The target is an Immunity 52 family protein from Enterobacterales, or possibly one domain of it.

Target sequence: MALFFDCSHISIDSNGYNLFGRNVFPDRLAVGWMLYIPHIVLTELIPEAARVVPVMDGDNQKGTIIVSTEEIFDGNNKEHIGKANDIEIKLLDLGLLPLMTEL

Starting nanobody (VHH): DVQLVESGGGLVQPGGSLRLSCAASGRTSGLNYSGWFRQAPGKEREFIGAIVSHNGPTYYAVSEKGRFTISRDNSKNTLYLQMNSLRPEDTAVYYCAAYAYSYYGGESVPRAYWGQGTLVTVSS

This is the structural model for those sequences.
Amino acid sequence: MALFFDCSHISIDSNGYNLFGRNVFPDRLAVGWMLYIPHIVLTELIPEAARVVPVMDGDNQKGTIIVSTEEIFDGNNKEHIGKANDIEIKLLDLGLLPLMTEL
Amino acid sequence: DVQLVESGGGLVQPGGSLRLSCAASGRTSGLNYSGWFRQAPGKEREFIGAIVSHNGPTYYAVSEKGRFTISRDNSKNTLYLQMNSLRPEDTAVYYCAAYAYSYYGGESVPRAYWGQGTLVTVSS
């Protein structure tokens, strides 16, 4: 589970998805297995994700956890890499995938 | 704050068309994406589609399959939903929504803004 911080993005990776440069945009945040972002992201906008989990504080949504695979993510598994990649492309299209220099 | 006001709802016959409008006012420069939802009596609110601000791409729920088109007039800060080939199951209250970015250093939570809704009834 991704740890929550008010102004920060948190990602969880497995078997080197980010380390070995398998993410789509080398200069941007990688999704990997799970990514917390401090935005409201509708499930319907990212059908590629296995789960889109709102993180709430009372009645206010603080952010969203995006889960790429239901099973444990494997950064060497071509299907897992593909799912994480598709999510990164979608987040970029939504304006929600920041450059690492913007964090 | 951002205020959203839907209009254009009404009674229409099956097979007909209707265009809904959502006028946005206030601090609209901070909005990221906006879209349309609907809620039929006794059902959960259902996503129809969204558009990323300015000239960004559109996204639609799979169930809509080309009958509905979202567009935006940036000079009027107005979002549109063109609905064609209407069926009785399209009867619902239609809502527009707009989503703002989190602010660096200022805001702890992102924001969603909703209109009050406009009723569309599809019936002979």
């Amino acid at each position: 589970m991704a740890l929550f911080f008010d102004c920060s993005h948190i990602s969880i990776d497995s078997n080197g998805y980010n380390l070995f440069g398998r993410n789509v945009f080398p200069d941007r945040l990688a999704v990997g297995w799970m990514l917390y972002i401090p935005h409201i992201v509708l499930t319907e906008l990212i059908p590629e994700a296995a789960r889109v989990v709102p993180v709430m504080d009372g009645d206010n949504q603080k952010g969203t956890i995006i889960v790429s695979t239901e099973e444990i993510f494997d950064g060497n598994n071509k299907e897992h890499i593909g799912k994480a990649n598709d999510i990164e492309i979608k987040l970029l299209d939504l304006g929600l995938l920041p450059l690492m220099t913007e964090l | 704050d951002v205020q959203l006001v839907e209009s254009g709802g009404g009674l229409v016959q099956p097979g007909g068309s209707l265009r809904l409008s959502c006028a946005a006012s206030g601090r609209t420069s901070g909005l990221n994406y906006s879209g349309w939802f609907r809620q039929a009596p006794g059902k959960e609110r259902e996503f129809i589609g969204a558009i990323v601000s300015h000239n960004g791409p559109t996204y639609y729920a799979v169930s809509e399959k080309g009958r509905f088109t979202i567009s935006r007039d940036n000079s009027k800060n107005t979002l549109y939903l063109q609905m064609n080939s209407l069926r009785p199951e399209d009867t619902a209250v239609y809502y527009c929504a707009a989503y703002a970015y989190s602010y660096y250093g200022g805001e702890s939570v992102p924001r969603a803004y909703w209109g009050q809704g406009t009723l569309v009834t599809v019936s002979s």

The site on the target combines a loop bearing P38, H39, I40 and L42, the helical residues E44, L45, K90 and L94, and K62 on a strand. Numbering runs sequentially along each chain, not by an antibody scheme.

Every structure and verdict here comes from computer modelling, not measurement. Each step mutates the nanobody and compares it with the parent, the best design so far.

Problem: With Y to W at position 59, in CDR2, is predicted binding better, worse or the same?

Solution: Worse. Y59 rests against the target's L45, K90 and L94, whereas the variant cannot be placed reliably. The larger ring may fit this helical surface poorly.

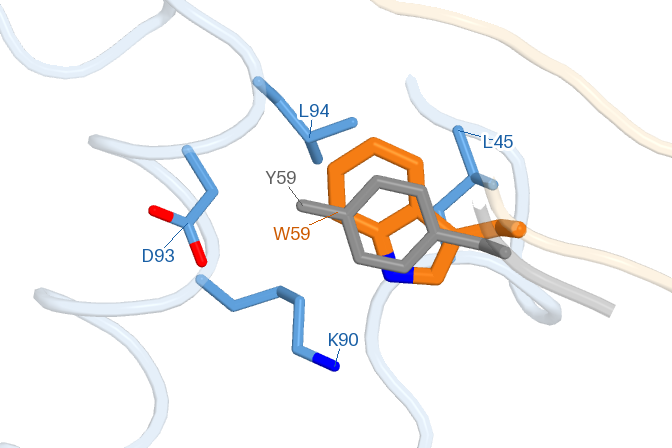
Y to W at position 59, with the old side chain gray, the new one orange, and target L45, K90, D93 and L94 blue. These views use one predicted model apiece and draw its polar contacts as dashes; the text follows the consensus of the predictions, so the two can differ.

Problem: Does Y to R at position 33, in CDR1, leave predicted binding unchanged?

Solution: No, it falls sharply. Y33 hydrogen-bonds to the backbone of target I40 and lies against L42 and L45. Arginine yields no dependable pose, perhaps because its charge suits those leucines badly.

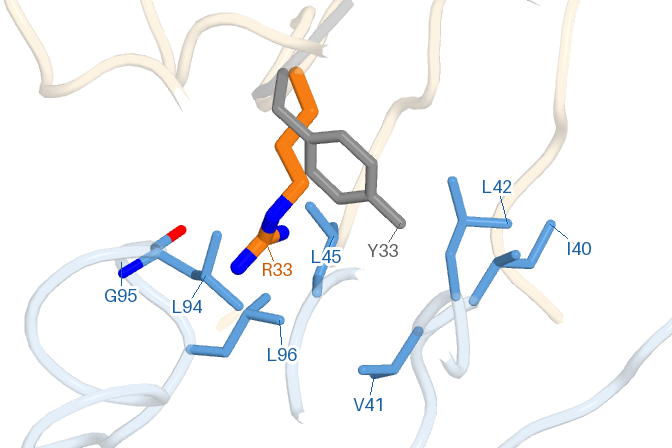
Y to R at position 33, overlaid on the parent's pose, with target I40, L42 and L45.

Problem: Is the variant with N to W at position 32, in CDR1, predicted to bind more strongly than the parent?

Solution: No, about equally, so the parent stays. A hydrogen bond to the backbone of target L94 gives way to packing against H39 and L96, apparently an even trade.

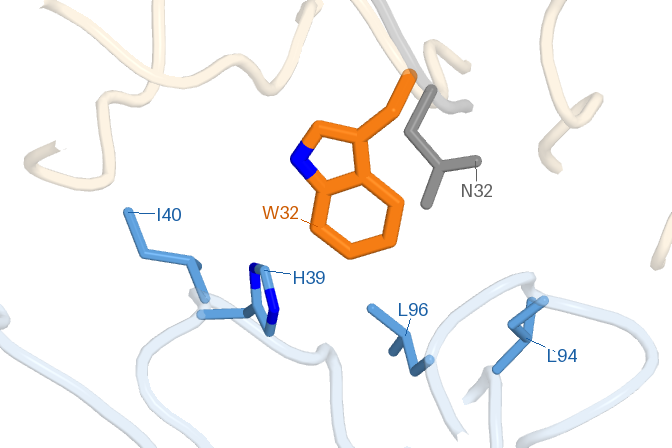
N to W at position 32, with target H39, I40, L94 and L96.

Problem: Y to D at position 104, in CDR3, is expected to impair recognition. True?

Solution: Not true; predicted recognition holds about steady. Y104 only grazes target E102, and aspartate finds no lasting partner, so little seems at stake. The binder's Y101 gains a hydrogen bond to the backbone of target P38, but the mutation is not kept.

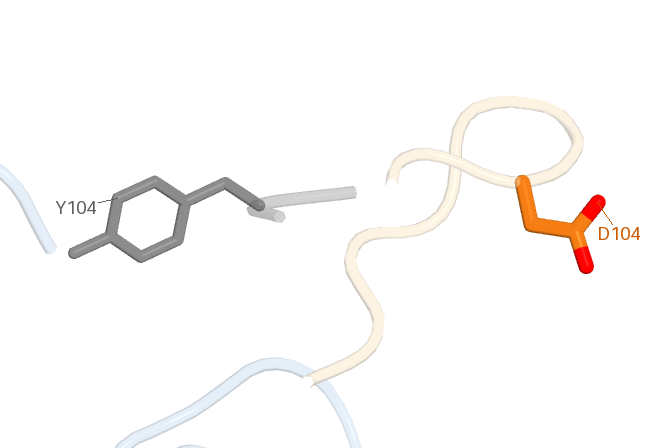
Y to D at position 104, with the parent overlaid on the new pose and no target residue near enough to draw.

Problem: How does Y to L at position 59 compare with the parent: better, worse or the same?

Solution: Far worse in predicted binding, with no trustworthy pose. Leucine is hydrophobic, but probably cannot span target L45, K90 and L94 as the flat tyrosine ring does.

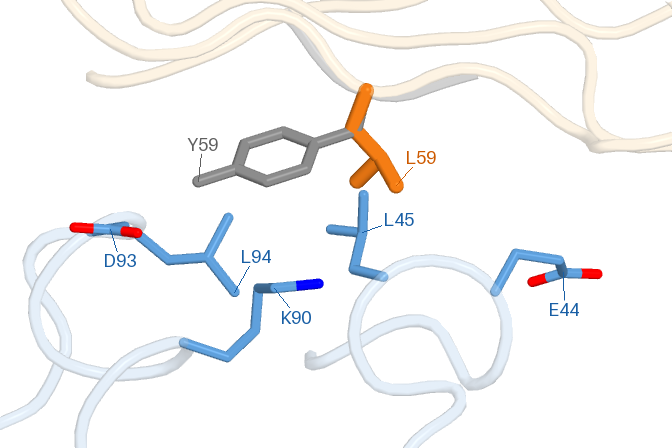
Y to L at position 59, overlaid on the parent's pose, with target L45, K90 and L94.

Problem: Is modelled binding unaffected by Y to N at position 99, in CDR3?

Solution: No, it drops steeply. Y99 covers target I40 and L42, and the variant's placement is uncertain. A short polar amide is likely a poor cover for two hydrophobic side chains.

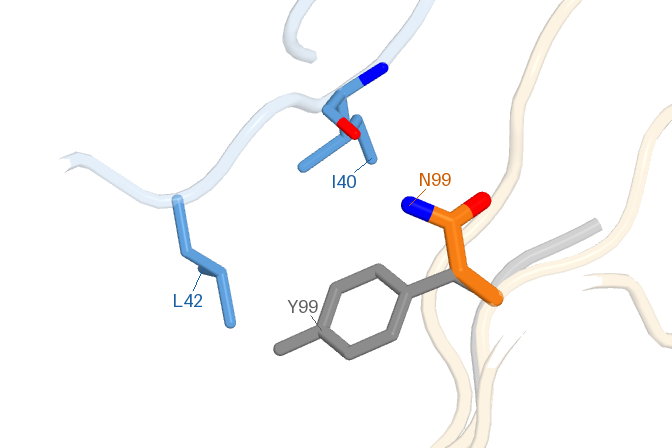
Y to N at position 99, overlaid on the parent's pose, with target I40 and L42.

Problem: Does V to Y at position 52, in CDR2, make a stronger predicted binder?

Solution: No, a much weaker one. The compact valine sits against target L94. With tyrosine no convincing complex emerges, which may reflect too little room for a ring.

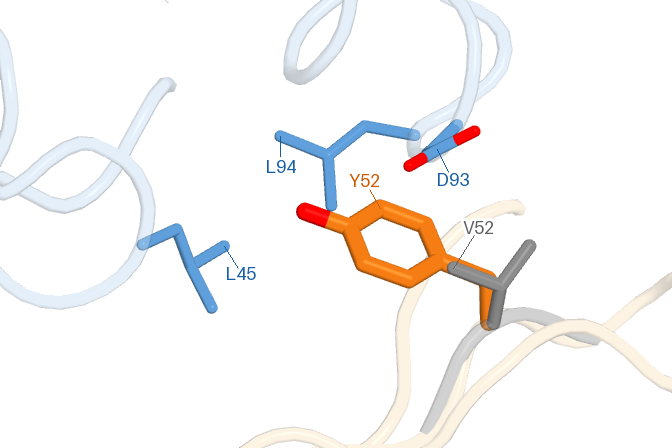
V to Y at position 52, overlaid on the parent's pose, with target L45, D93 and L94.

Problem: Y to S at position 101, in CDR3, would harm recognition. True?

Solution: Not true; predicted recognition improves, and this variant becomes the parent. Tyrosine leans on target H39, while serine only brushes H39 and L96. However, the binder's Y103 now packs against target H9 and hydrogen-bonds to both H9 and H39. The smaller residue may let the loop settle with Y103 in reach of them.

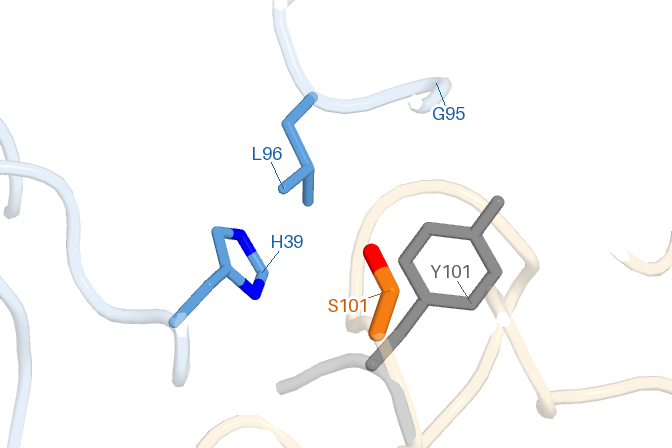
Y to S at position 101, with target H39, G95 and L96.

Problem: Is S to H at position 101 better than this parent, worse or the same?

Solution: About the same in the prediction, so serine stays. Histidine replaces serine's faint contacts with packing against target H39 and a hydrogen bond to the P38 backbone. Losses elsewhere plausibly cancel this: binder Y103 leaves target H9, and binder N32 loses its bond to the target's L94 backbone.

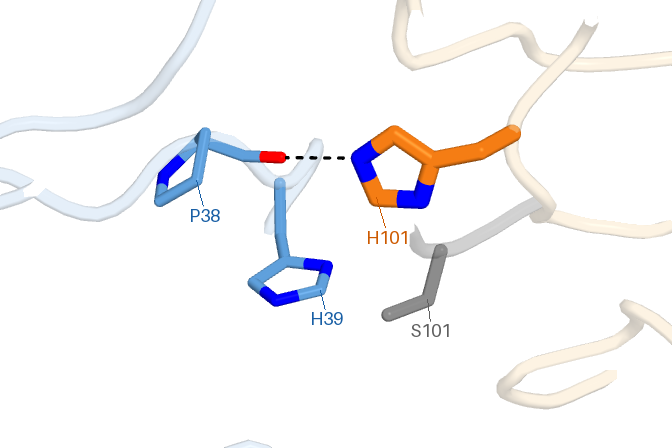
S to H at position 101, with the parent overlaid on the new pose, beside target P38 and H39.

Problem: Does R to T at position 111, in CDR3, leave computed binding unchanged?

Solution: Yes, essentially, and arginine is retained. Both side chains merely skim target I40, so neither length nor charge seems to matter much here.

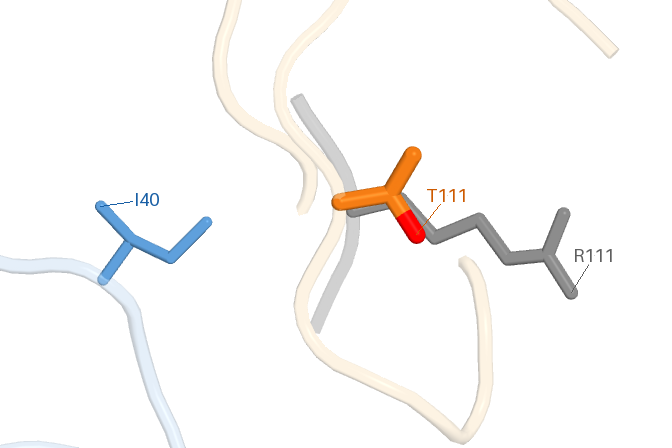
R to T at position 111, with target I40.

Problem: With S101 now in place, does Y to W at position 59 strengthen predicted binding?

Solution: No, it weakens it greatly. Tryptophan keeps target L45 and L94 but exchanges K90 for D93, while binder S101 gains a hydrogen bond to target H39. Losing K90 may matter, though these contacts hardly explain so large a fall.

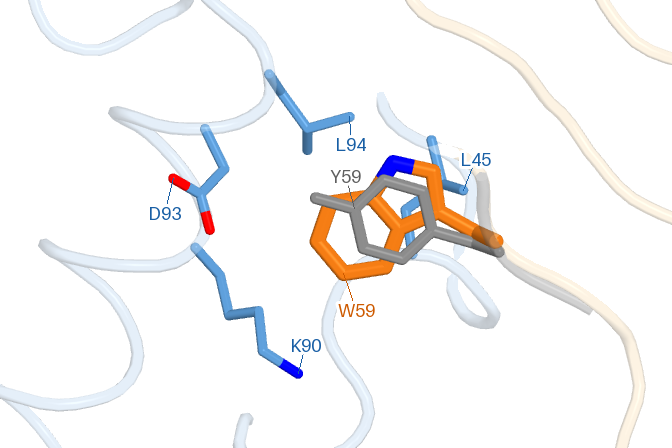
Y to W at position 59, with target L45, K90, D93 and L94.

Problem: Y to D at position 33 would impair recognition. True?

Solution: True; predicted recognition suffers badly, and no reliable pose is found. Aspartate is probably too short to reach the target's I40 backbone and too polar for L42 and L45. With both charges faring poorly, the neutral ring looks important.

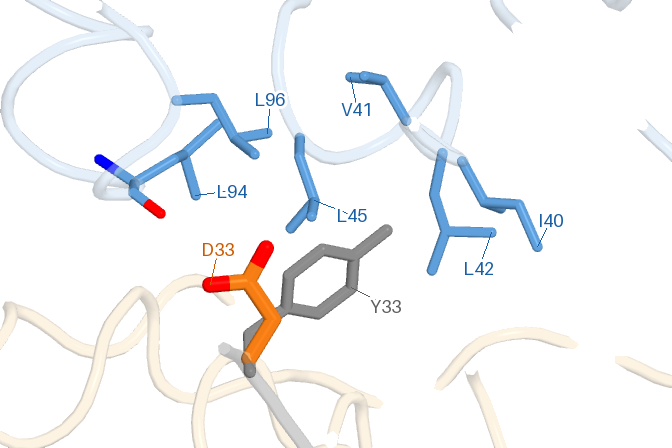
Y to D at position 33, overlaid on the parent's pose, with target I40, L42 and L45.

Problem: After S to I at position 108, in CDR3, is expected binding better, worse or the same?

Solution: Better, and I108 joins S101 in the parent. Serine has no stable contact, whereas isoleucine meets the ring of target P38. Binder S101 also gains a hydrogen bond to target H39. These gains apparently outweigh the loss of binder F47's packing against target L45, and of the hydrogen bonds from binder N32 and Y103 to target L94 and H9, respectively.

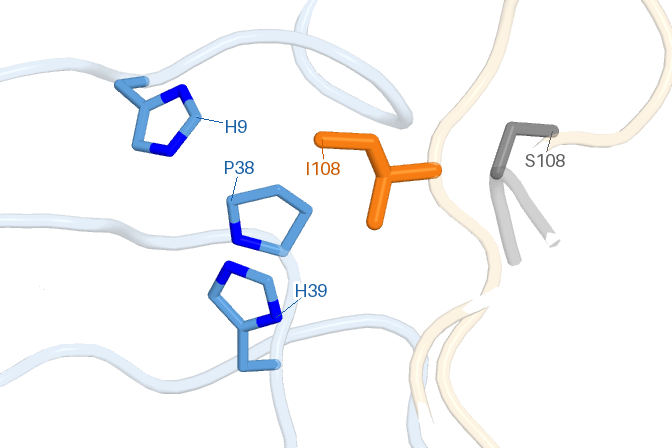
S to I at position 108, with target H9, P38 and H39.

Problem: Does predicted binding stay level with P to H at position 110, in CDR3?

Solution: No, it goes far down. Proline nestles among target P38, H39, I40 and K62, and the variant has no clear placement. Histidine may both crowd this spot and loosen the binder's loop.

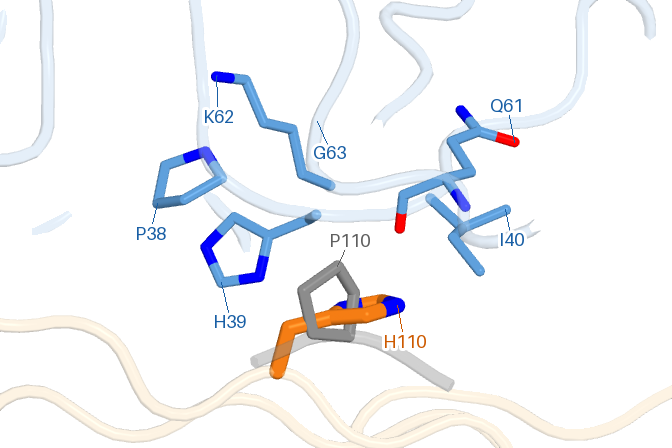
P to H at position 110, with target P38, H39, I40 and K62.

Problem: Does P to W at position 110 give a stronger binder than the parent?

Solution: No, it is predicted to be far weaker, again without a dependable pose. Extra hydrophobic surface seems no substitute for proline's compact fit against the target's loop and K62.

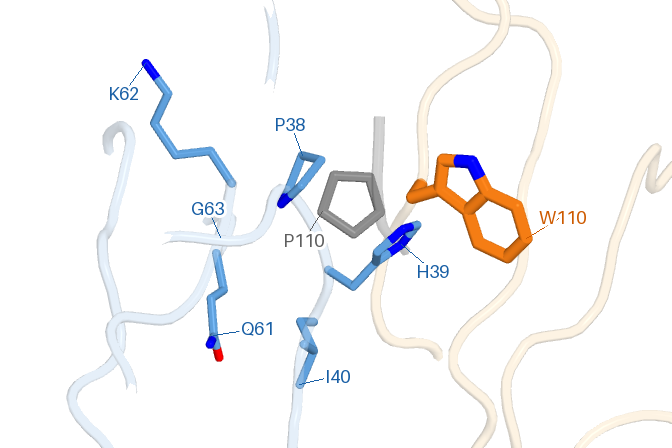
P to W at position 110, with target P38, H39, I40 and K62.

Problem: Y to R at position 99 would hurt recognition. True?

Solution: True, and severely, according to the prediction. The variant cannot be positioned with confidence. Like asparagine, arginine presumably fails to replace the aromatic face that meets target I40 and L42.

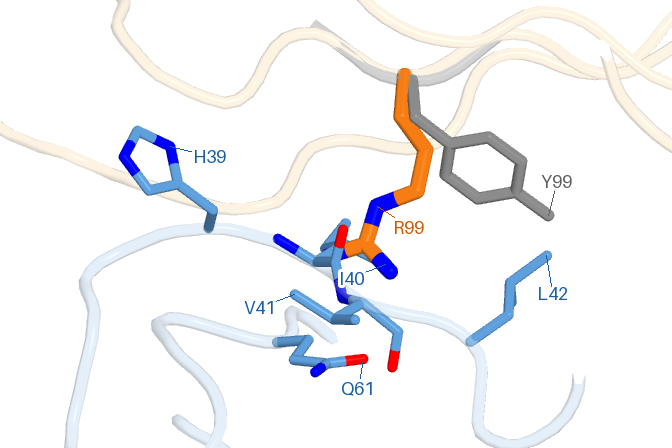
Y to R at position 99, overlaid on the parent's pose, with target I40 and L42.

Problem: Is P to K at position 57, in CDR2, better, worse or the same for predicted binding?

Solution: Better, and the mutation is kept. Proline scarcely reaches target D93, while the long, positive lysine forms a salt bridge with it. Binder H54 also gains hydrogen bonds to the backbone of target D93 and G95, so removing proline may help CDR2 adjust.

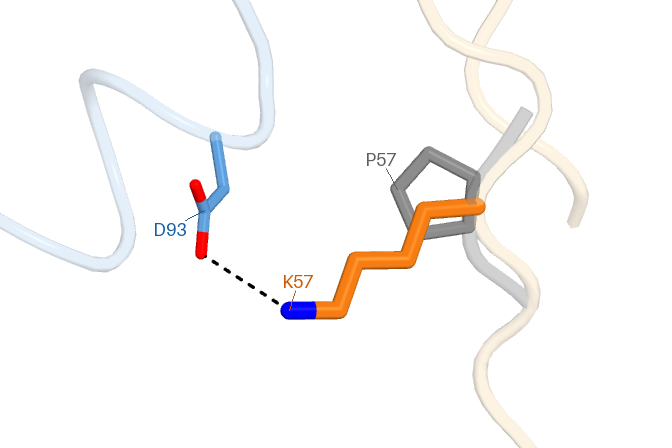
P to K at position 57, with target D93.

The best design overall combines Y to S at position 101, S to I at position 108 and P to K at position 57. It is predicted to bind far better than the start, with a confidently modelled interface.

Final sequence: DVQLVESGGGLVQPGGSLRLSCAASGRTSGLNYSGWFRQAPGKEREFIGAIVSHNGKTYYAVSEKGRFTISRDNSKNTLYLQMNSLRPEDTAVYYCAAYASSYYGGEIVPRAYWGQGTLVTVSS

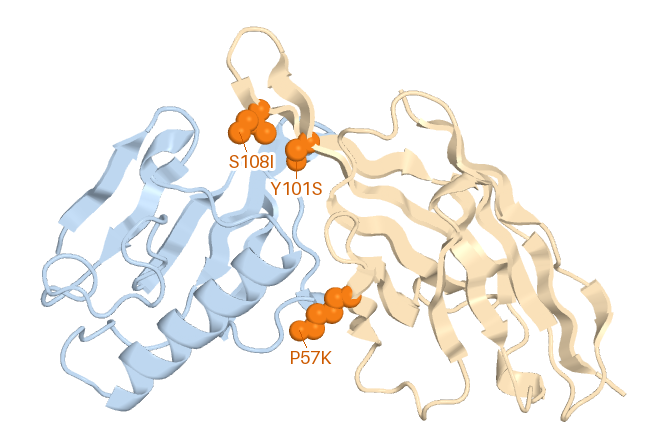
The final complex, with the target pale blue, the binder pale orange, and the side chains that differ from the start as orange spheres.

What, then, does this target want? The predictions favor aromatic cover for its hydrophobic I40, L42, L45 and L94, supplied by the binder's Y33, Y59 and Y99, with Y33 also bonding to the target backbone. Framework F37 and F47 contact target L42 too, though neither is varied here. Compact residues are preferred at binder positions 52 and 110, where valine and proline fit.

Around that core, the predictions favor a small serine at 101, a hydrophobic isoleucine at 108 against target P38, and a positive lysine at 57 facing target D93. Binder positions 32, 104 and 111 each tolerate the one replacement tried. The predictions argue against charge at 33, asparagine or arginine at 99, leucine or tryptophan at 59, and bulky aromatic rings at 52 or 110.